# Tuning a minibinder against a YbjN domain-containing protein

The starting design is a 76-residue minibinder that lays its beta sheet against a largely helical patch on a YbjN domain-containing protein from unclassified Deltaproteobacteria.

Target sequence: MFANAKLRTFLNNIAPMRGWPMREDTGGAYVLEIPLQTGRSQVVHVTPARDPDNVEIVFFWSTACPINFIADPWALLQENVQLSHASYAIKDGNAIVLTSRLTEHLNIDELTRVLFYVGKYADELEQRLMGPAYDAN

Starting binder: GLSLIDVDRDPEDDGVTVNVYVDEGDEEIDEALIFLIALDENDSEVGYEEREVPKAELPSIDYKALAREFREENRQ

The predicted pose of the binder on its target:
Amino acid sequence: MFANAKLRTFLNNIAPMRGWPMREDTGGAYVLEIPLQTGRSQVVHVTPARDPDNVEIVFFWSTACPINFIADPWALLQENVQLSHASYAIKDGNAIVLTSRLTEHLNIDELTRVLFYVGKYADELEQRLMGPAYDAN
Amino acid sequence: GLSLIDVDRDPEDDGVTVNVYVDEGDEEIDEALIFLIALDENDSEVGYEEREVPKAELPSIDYKALAREFREENRQ
Repeated sequence: MFANAKLRTFLNNIAPMRGWPMREDTGGAYVLEIPLQTGRSQVVHVTPARDPDNVEIVFFWSTACPINFIADPWALLQENVQLSHASYAIKDGNAIVLTSRLTEHLNIDELTRVLFYVGKYADELEQRLMGPAYDAN
Repeated sequence: GLSLIDVDRDPEDDGVTVNVYVDEGDEEIDEALIFLIALDENDSEVGYEEREVPKAELPSIDYKALAREFREENRQ
């Protein structure tokens, strides 16, 4: 009865309230498009999971770019100490922005903030790392 | 296994959202979940509650009165 009901309820309130398109993926994950002040949008994934003690958590993540655009991965790792709400990571050949939260501790404001910053950081990293490549033409 | 069906009760006038979940596929589960969320004028959360109620009580619930009472309890 309780599996992910709180998360679903909160996302169903946030997405229409903010005008953030949302869909549910196979496997019970959610995909949102987060509009940014730049006029771009960033896709943010919301994936229910469990921690090693079997407590319900939620991963929030967004893809920034392929890893071949990363000149110095150690610099990104060092930058993580300066980020709020999320961190850079590498997954499946991509640089991503990733964080997790206890489902029990979520509230509307926290969830809205996490979704926004995960999208914002991923977009900014993408622009920083890929922008020179586009400008070369 | 369990199935969740979202039964949305949204009393739009009070800034309170009421969401009701029932498991229509499992008759052994005789309870429903009611989520109450109160937002202020900036869409910030000022109140939150989960309640388990018997499914048999759902038709007798005055959701508009419930939302109004919850709003009063969370008045800022």

The binder's Thr17, Asn19, Tyr21, Phe35, Ile37 and Tyr48 meet the target's N-terminal helix between Ala5 and Asn13. At one end, binder Ile29 and Leu33 cover target Met1 and Phe2. At the other, binder Leu39, Asp43 and Glu45 reach target Met17 and the stretch from Asn107 to Asp109.

All structures and binding effects here are computed, and experiments would be needed to confirm them. Each round makes a substitution in the parent sequence, meaning the best binder so far.

## Round 1: Glu45→Leu

The binder's loop residue Glu45 rests against target Asn107 and Ile108, hydrogen-bonds to the Ile108 backbone, and bonds through its own backbone to target Asp109. The Glu45→Leu variant's affinity probably sinks far below that of the parent sequence. No reliable pose emerges, perhaps because a leucine side chain cannot hydrogen-bond. Glu45 stays.

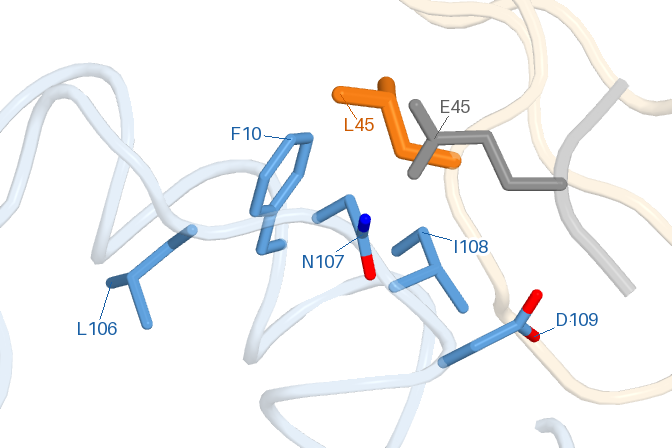
Glu45→Leu, with the old side chain gray, the new one orange, and target residues including Asn107, Ile108 and Asp109 blue. These views use one predicted model apiece and draw its polar contacts as dashes; the text counts only contacts that most of the models share.

## Round 2: Glu45→Asp

This substitution shortens the same side chain beside target Asn107, Ile108 and Asp109. Computationally, the binder carrying Glu45→Asp binds comparably to the parent sequence, and it is not adopted.

Asp45 keeps the packing and the bond to the target's Ile108 backbone, adds target Phe10, and loses the Asp109 bond. The pose shifts, trading some contacts with target Thr9 and Asn13 for others with Arg8 and Asn12. Set beside leucine, this suggests that the carboxylate matters more than its exact reach.

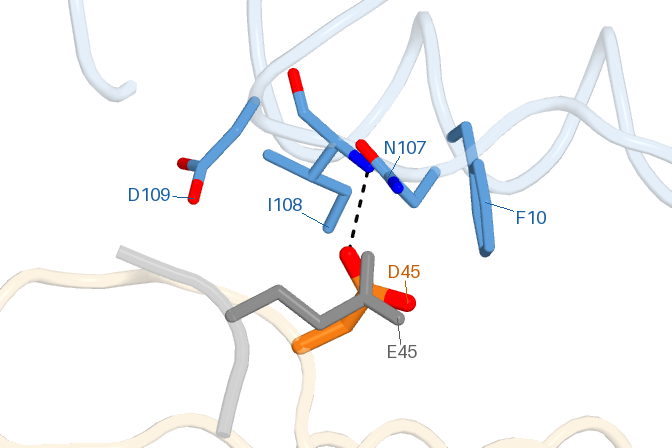
Glu45→Asp beside target Phe10, Asn107, Ile108 and Asp109.

## Round 3: Phe35→Tyr

Phe35, on the binder's third strand, lies against target Ala5, Lys6 and Thr9. Per the model, Phe35→Tyr probably lowers affinity for the target. The variant cannot be placed with confidence and is dropped. The added hydroxyl may lack room or a partner against the helix.

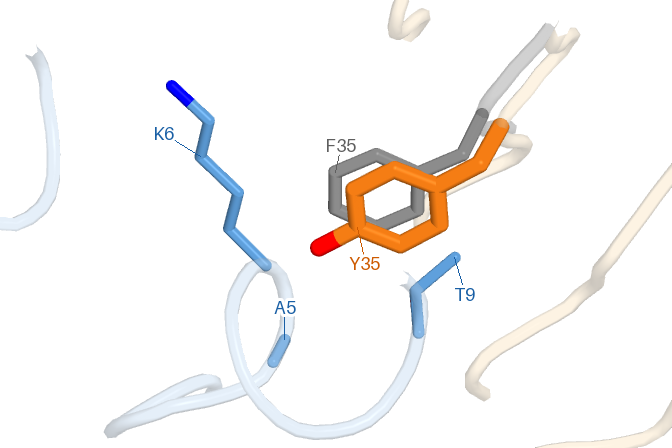
Phe35→Tyr with target Ala5, Lys6 and Thr9.

## Round 4: Leu33→Asn

Leu33, on the same strand, contacts target Phe2. Should the binder carry Leu33→Asn, its affinity is expected to fall sharply. There is no dependable pose to inspect, but a polar amide is plausibly a poor partner for a phenyl ring. Leu33 remains.

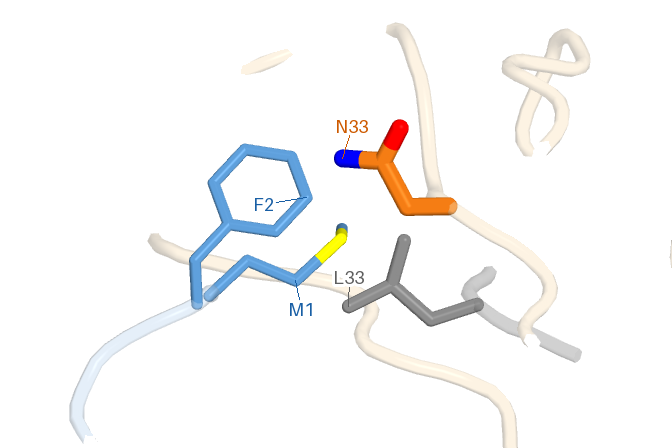
Leu33→Asn near target Met1 and Phe2.

## Round 5: Ile29→Leu

Ile29 sits in a binder loop and touches target Met1. The Ile29→Leu variant's affinity is estimated to be much higher than that of the parent sequence, so the substitution is carried forward.

Leu29 reaches target Phe2 as well as Met1. Elsewhere, binder Leu2 settles against target Arg8, Thr9 and Asn12. In exchange, binder Thr17 loses its hydrogen bond to target Asn13, and target Thr9 loses packing from binder Asn19 and a hydrogen bond from binder Tyr21. Moving the side chain's branch outward likely fits the target's hydrophobic N-terminus better, though the wider rearrangement may contribute.

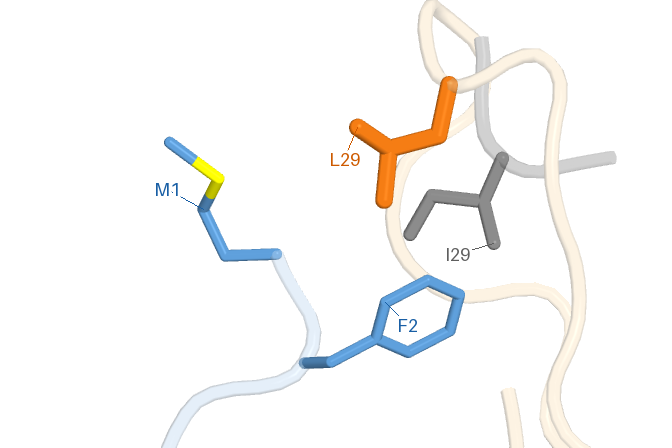
Ile29→Leu with target Met1 and Phe2.

## Round 6: Phe35→Leu

Here an aliphatic side chain replaces the ring facing target Ala5, Lys6 and Thr9. The Phe35→Leu variant's affinity probably rises above that of the parent sequence, and it becomes the new parent.

Leu35 keeps target Ala5 and Thr9 but gives up Lys6, while binder Glu52 gains contact with target Phe2. A smaller hydrophobic group may let the sheet sit more comfortably on the helix.

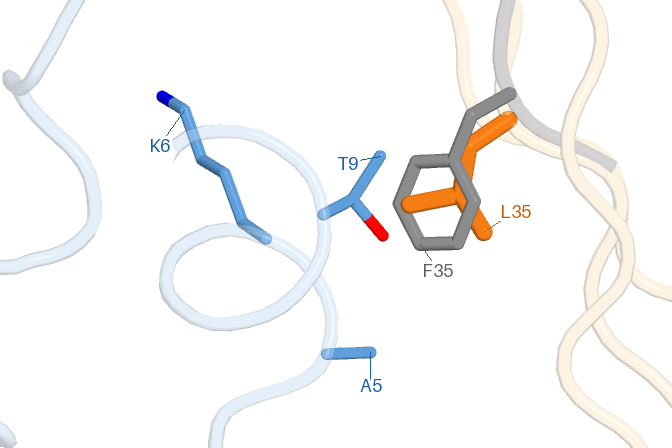
Phe35→Leu facing target Ala5, Lys6 and Thr9.

## Round 7: Tyr48→Leu

Tyr48, on the binder's fourth strand, leans on target Lys6 and Phe10. Computationally, the binder carrying Tyr48→Leu binds very unfavorably compared with the parent sequence, so Tyr48 stays. No convincing complex is predicted. Leucine presumably lacks the reach and flat surface to cover both the lysine chain and the phenyl ring.

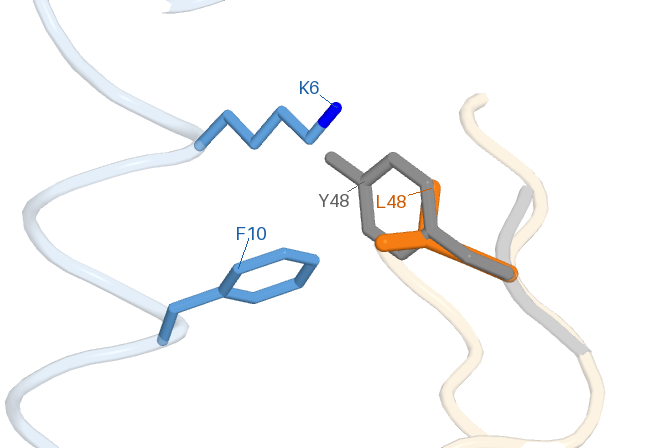
Tyr48→Leu beside target Lys6 and Phe10.

## Round 8: Glu24→Asp

The binder's loop residue Glu24 only grazes target Phe2. Per the model, Glu24→Asp probably does not alter affinity. Asp24 is just as peripheral, which likely explains the indifference, and the parent sequence is unchanged.

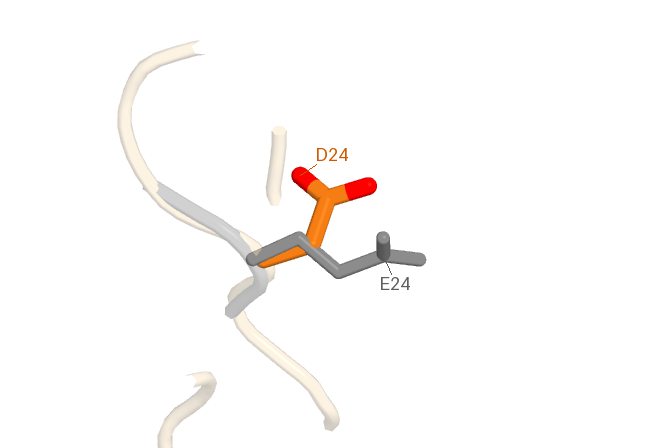
Glu24→Asp, with no target residue close enough to be drawn.

## Round 9: Asp43→Glu

Asp43, in another binder loop, rests on target Met17. Should the binder carry Asp43→Glu, its affinity is predicted to hold steady. Glu43 keeps that contact, and binder Asp23 picks up target Phe2 without evident benefit. Either acid seems to serve, and Asp43 is retained.

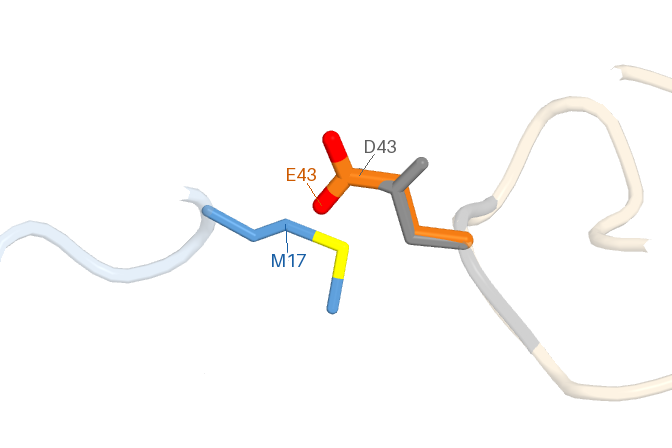
Asp43→Glu next to target Met17.

## Round 10: Leu33→Glu

This substitution puts a charge where binder Leu33 meets target Phe2. The Leu33→Glu variant's affinity is estimated to be far lower than that of the parent sequence, and it is discarded. As with asparagine, the binding pose is uncertain. Together, the two results suggest that this spot needs a nonpolar side chain.

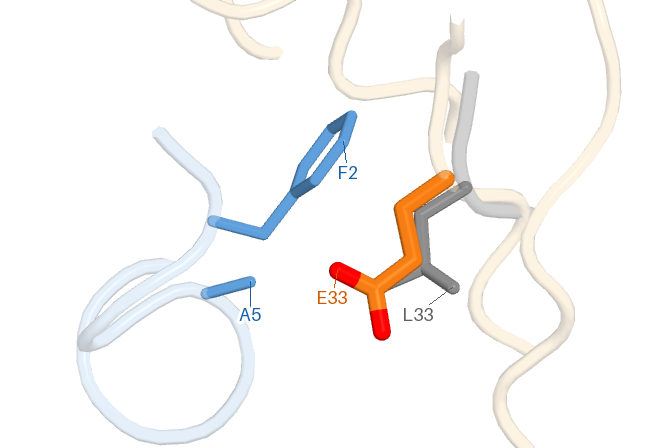
Leu33→Glu near target Phe2 and Ala5.

## Round 11: Asp23→Glu

Asp23, on the binder's second strand, only brushes target Phe2, Ala5 and Arg8. The Asp23→Glu variant's affinity probably rises above that of the parent sequence, so Glu23 is kept. It forms a salt bridge with target Arg8, most likely because the extra methylene brings the carboxylate within reach of the positive charge in this pose.

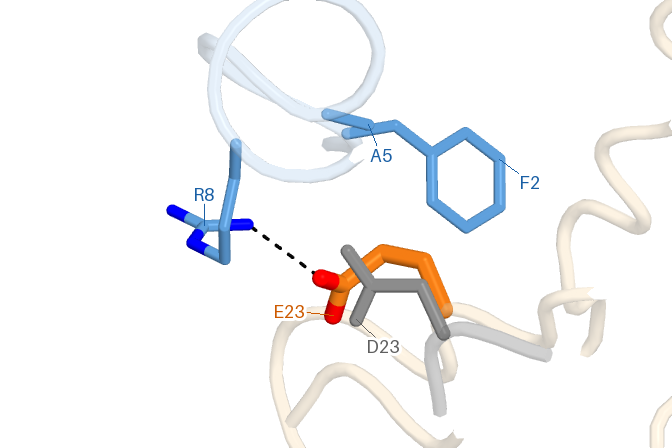
Asp23→Glu with target Phe2, Ala5 and Arg8.

## Round 12: Tyr21→Phe

In the current parent, binder Tyr21 lies on target Thr9 and hydrogen-bonds to target Asn13. Computationally, the binder carrying Tyr21→Phe binds unfavorably compared with the parent sequence.

Phe21 still touches both residues but makes no hydrogen bond, and a new contact between binder Glu23 and target Phe2 does not compensate. The hydroxyl appears to matter, and Tyr21 stays.

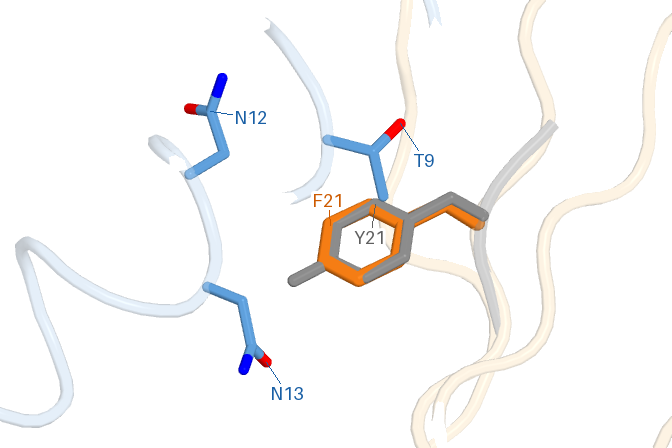
Tyr21→Phe beside target Thr9, Asn12 and Asn13.

## Round 13: Glu23→Asn

A shorter, neutral amide replaces the binder glutamate paired with target Arg8. Per the model, Glu23→Asn probably lowers affinity, so it is set aside. Asn23 loses the salt bridge and only skims target Phe2 and Ala5. Taken with aspartate, this suggests that the position benefits from length and negative charge together.

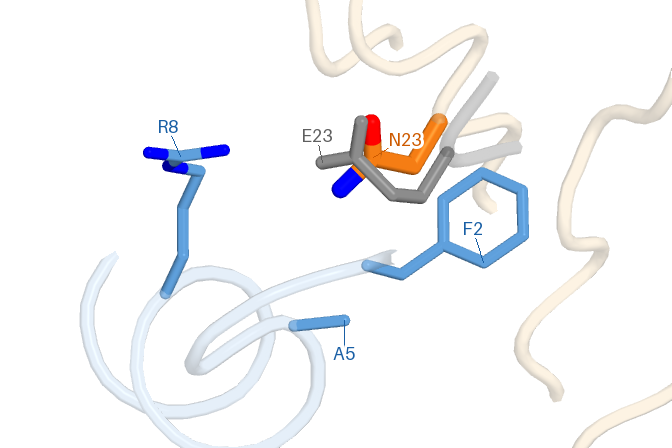
Glu23→Asn with target Phe2, Ala5 and Arg8.

## Round 14: Leu35→Tyr

Binder Leu35 contacts target Ala5 and Thr9. Should the binder carry Leu35→Tyr, its affinity is expected to fall steeply. As in round 3, tyrosine here yields no trustworthy pose, consistent with a site too tight for a large, polar-tipped ring. Leu35 remains.

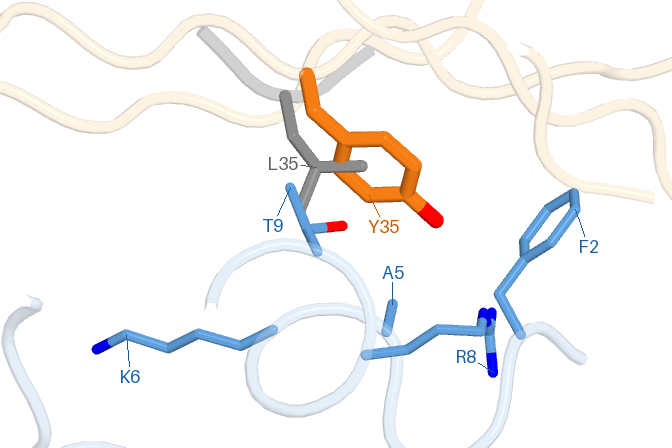
Leu35→Tyr among target Phe2, Ala5, Lys6, Arg8 and Thr9.

## Round 15: Leu35→Met

An unbranched side chain now replaces the leucine facing target Ala5 and Thr9. The Leu35→Met variant's affinity is estimated to be lower than that of the parent sequence, and it is not kept. Met35 touches the same residues, so the contacts do not explain the drop. Its greater flexibility may carry a cost.

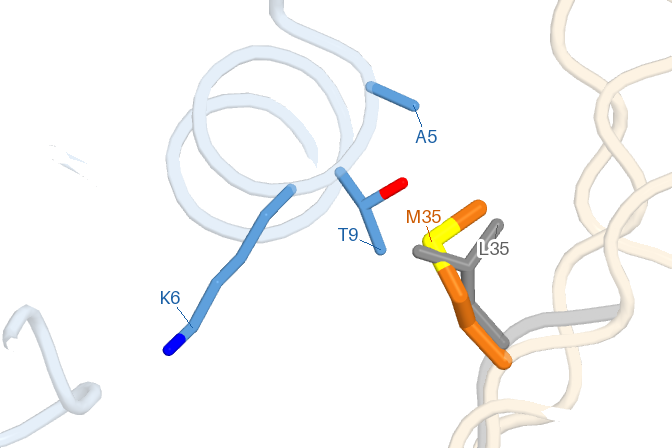
Leu35→Met facing target Ala5, Lys6 and Thr9.

## Round 16: Leu39→Ile

Leu39, on the binder's third strand, sits against target Ile108. The Leu39→Ile variant's affinity probably sinks below that of the parent sequence, so Leu39 stays. Ile39 still meets target Ile108, leaving no clear explanation in the contacts, though its different branching might fit less snugly.

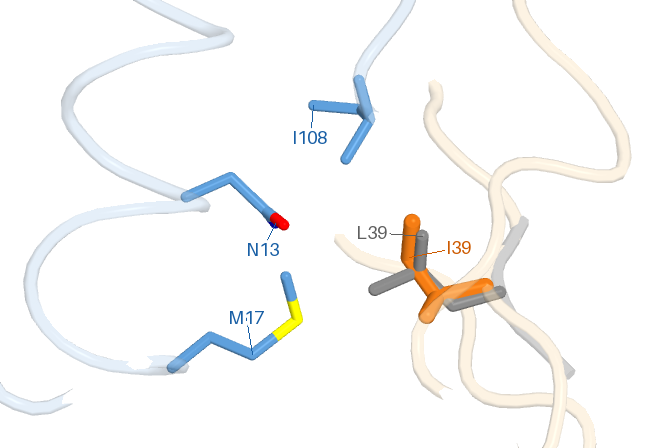
Leu39→Ile near target Asn13, Met17 and Ile108.

## The resulting design

The best design overall is Asp23→Glu + Ile29→Leu + Phe35→Leu. It is predicted to bind far better than the starting design, and its interface is modelled with confidence.

Final binder: GLSLIDVDRDPEDDGVTVNVYVEEGDEELDEALILLIALDENDSEVGYEEREVPKAELPSIDYKALAREFREENRQ

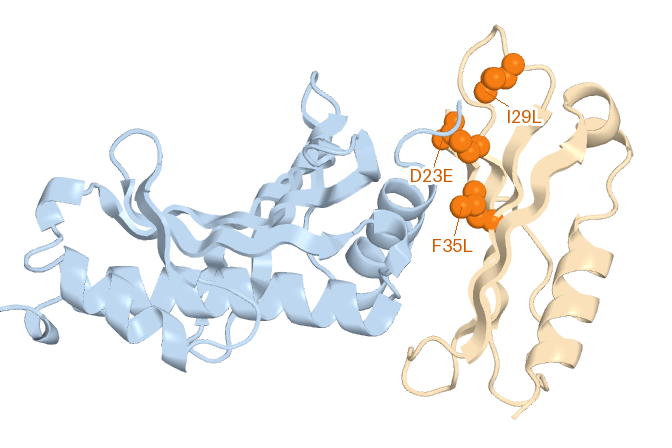
The whole final complex, with the target pale blue, the binder pale orange, and the substituted Glu23, Leu29 and Leu35 side chains as orange spheres.

## What this target wants from a binder

The predictions favor hydrophobic side chains of a particular shape. Leucine is the best of those tried at binder position 29 against target Met1 and Phe2, at 33 against Phe2, at 35 against Ala5 and Thr9, and at 39 against Ile108. At binder position 48, tyrosine is strongly preferred to leucine for covering target Lys6 and Phe10.

They also favor well-placed polar groups around that packing: binder Glu23 to reach target Arg8, the hydroxyl of binder Tyr21 for target Asn13, and either acid at binder position 45 for the target's Ile108 backbone. Binder positions 24 and 43 likewise accept either acid.

The largest predicted penalties come from polar or charged residues at binder position 33, leucine at 45 or 48, and tyrosine in place of Leu35. Phenylalanine or methionine at 35, isoleucine at 29 or 39, phenylalanine at 21, and aspartate or asparagine at 23 are also best avoided.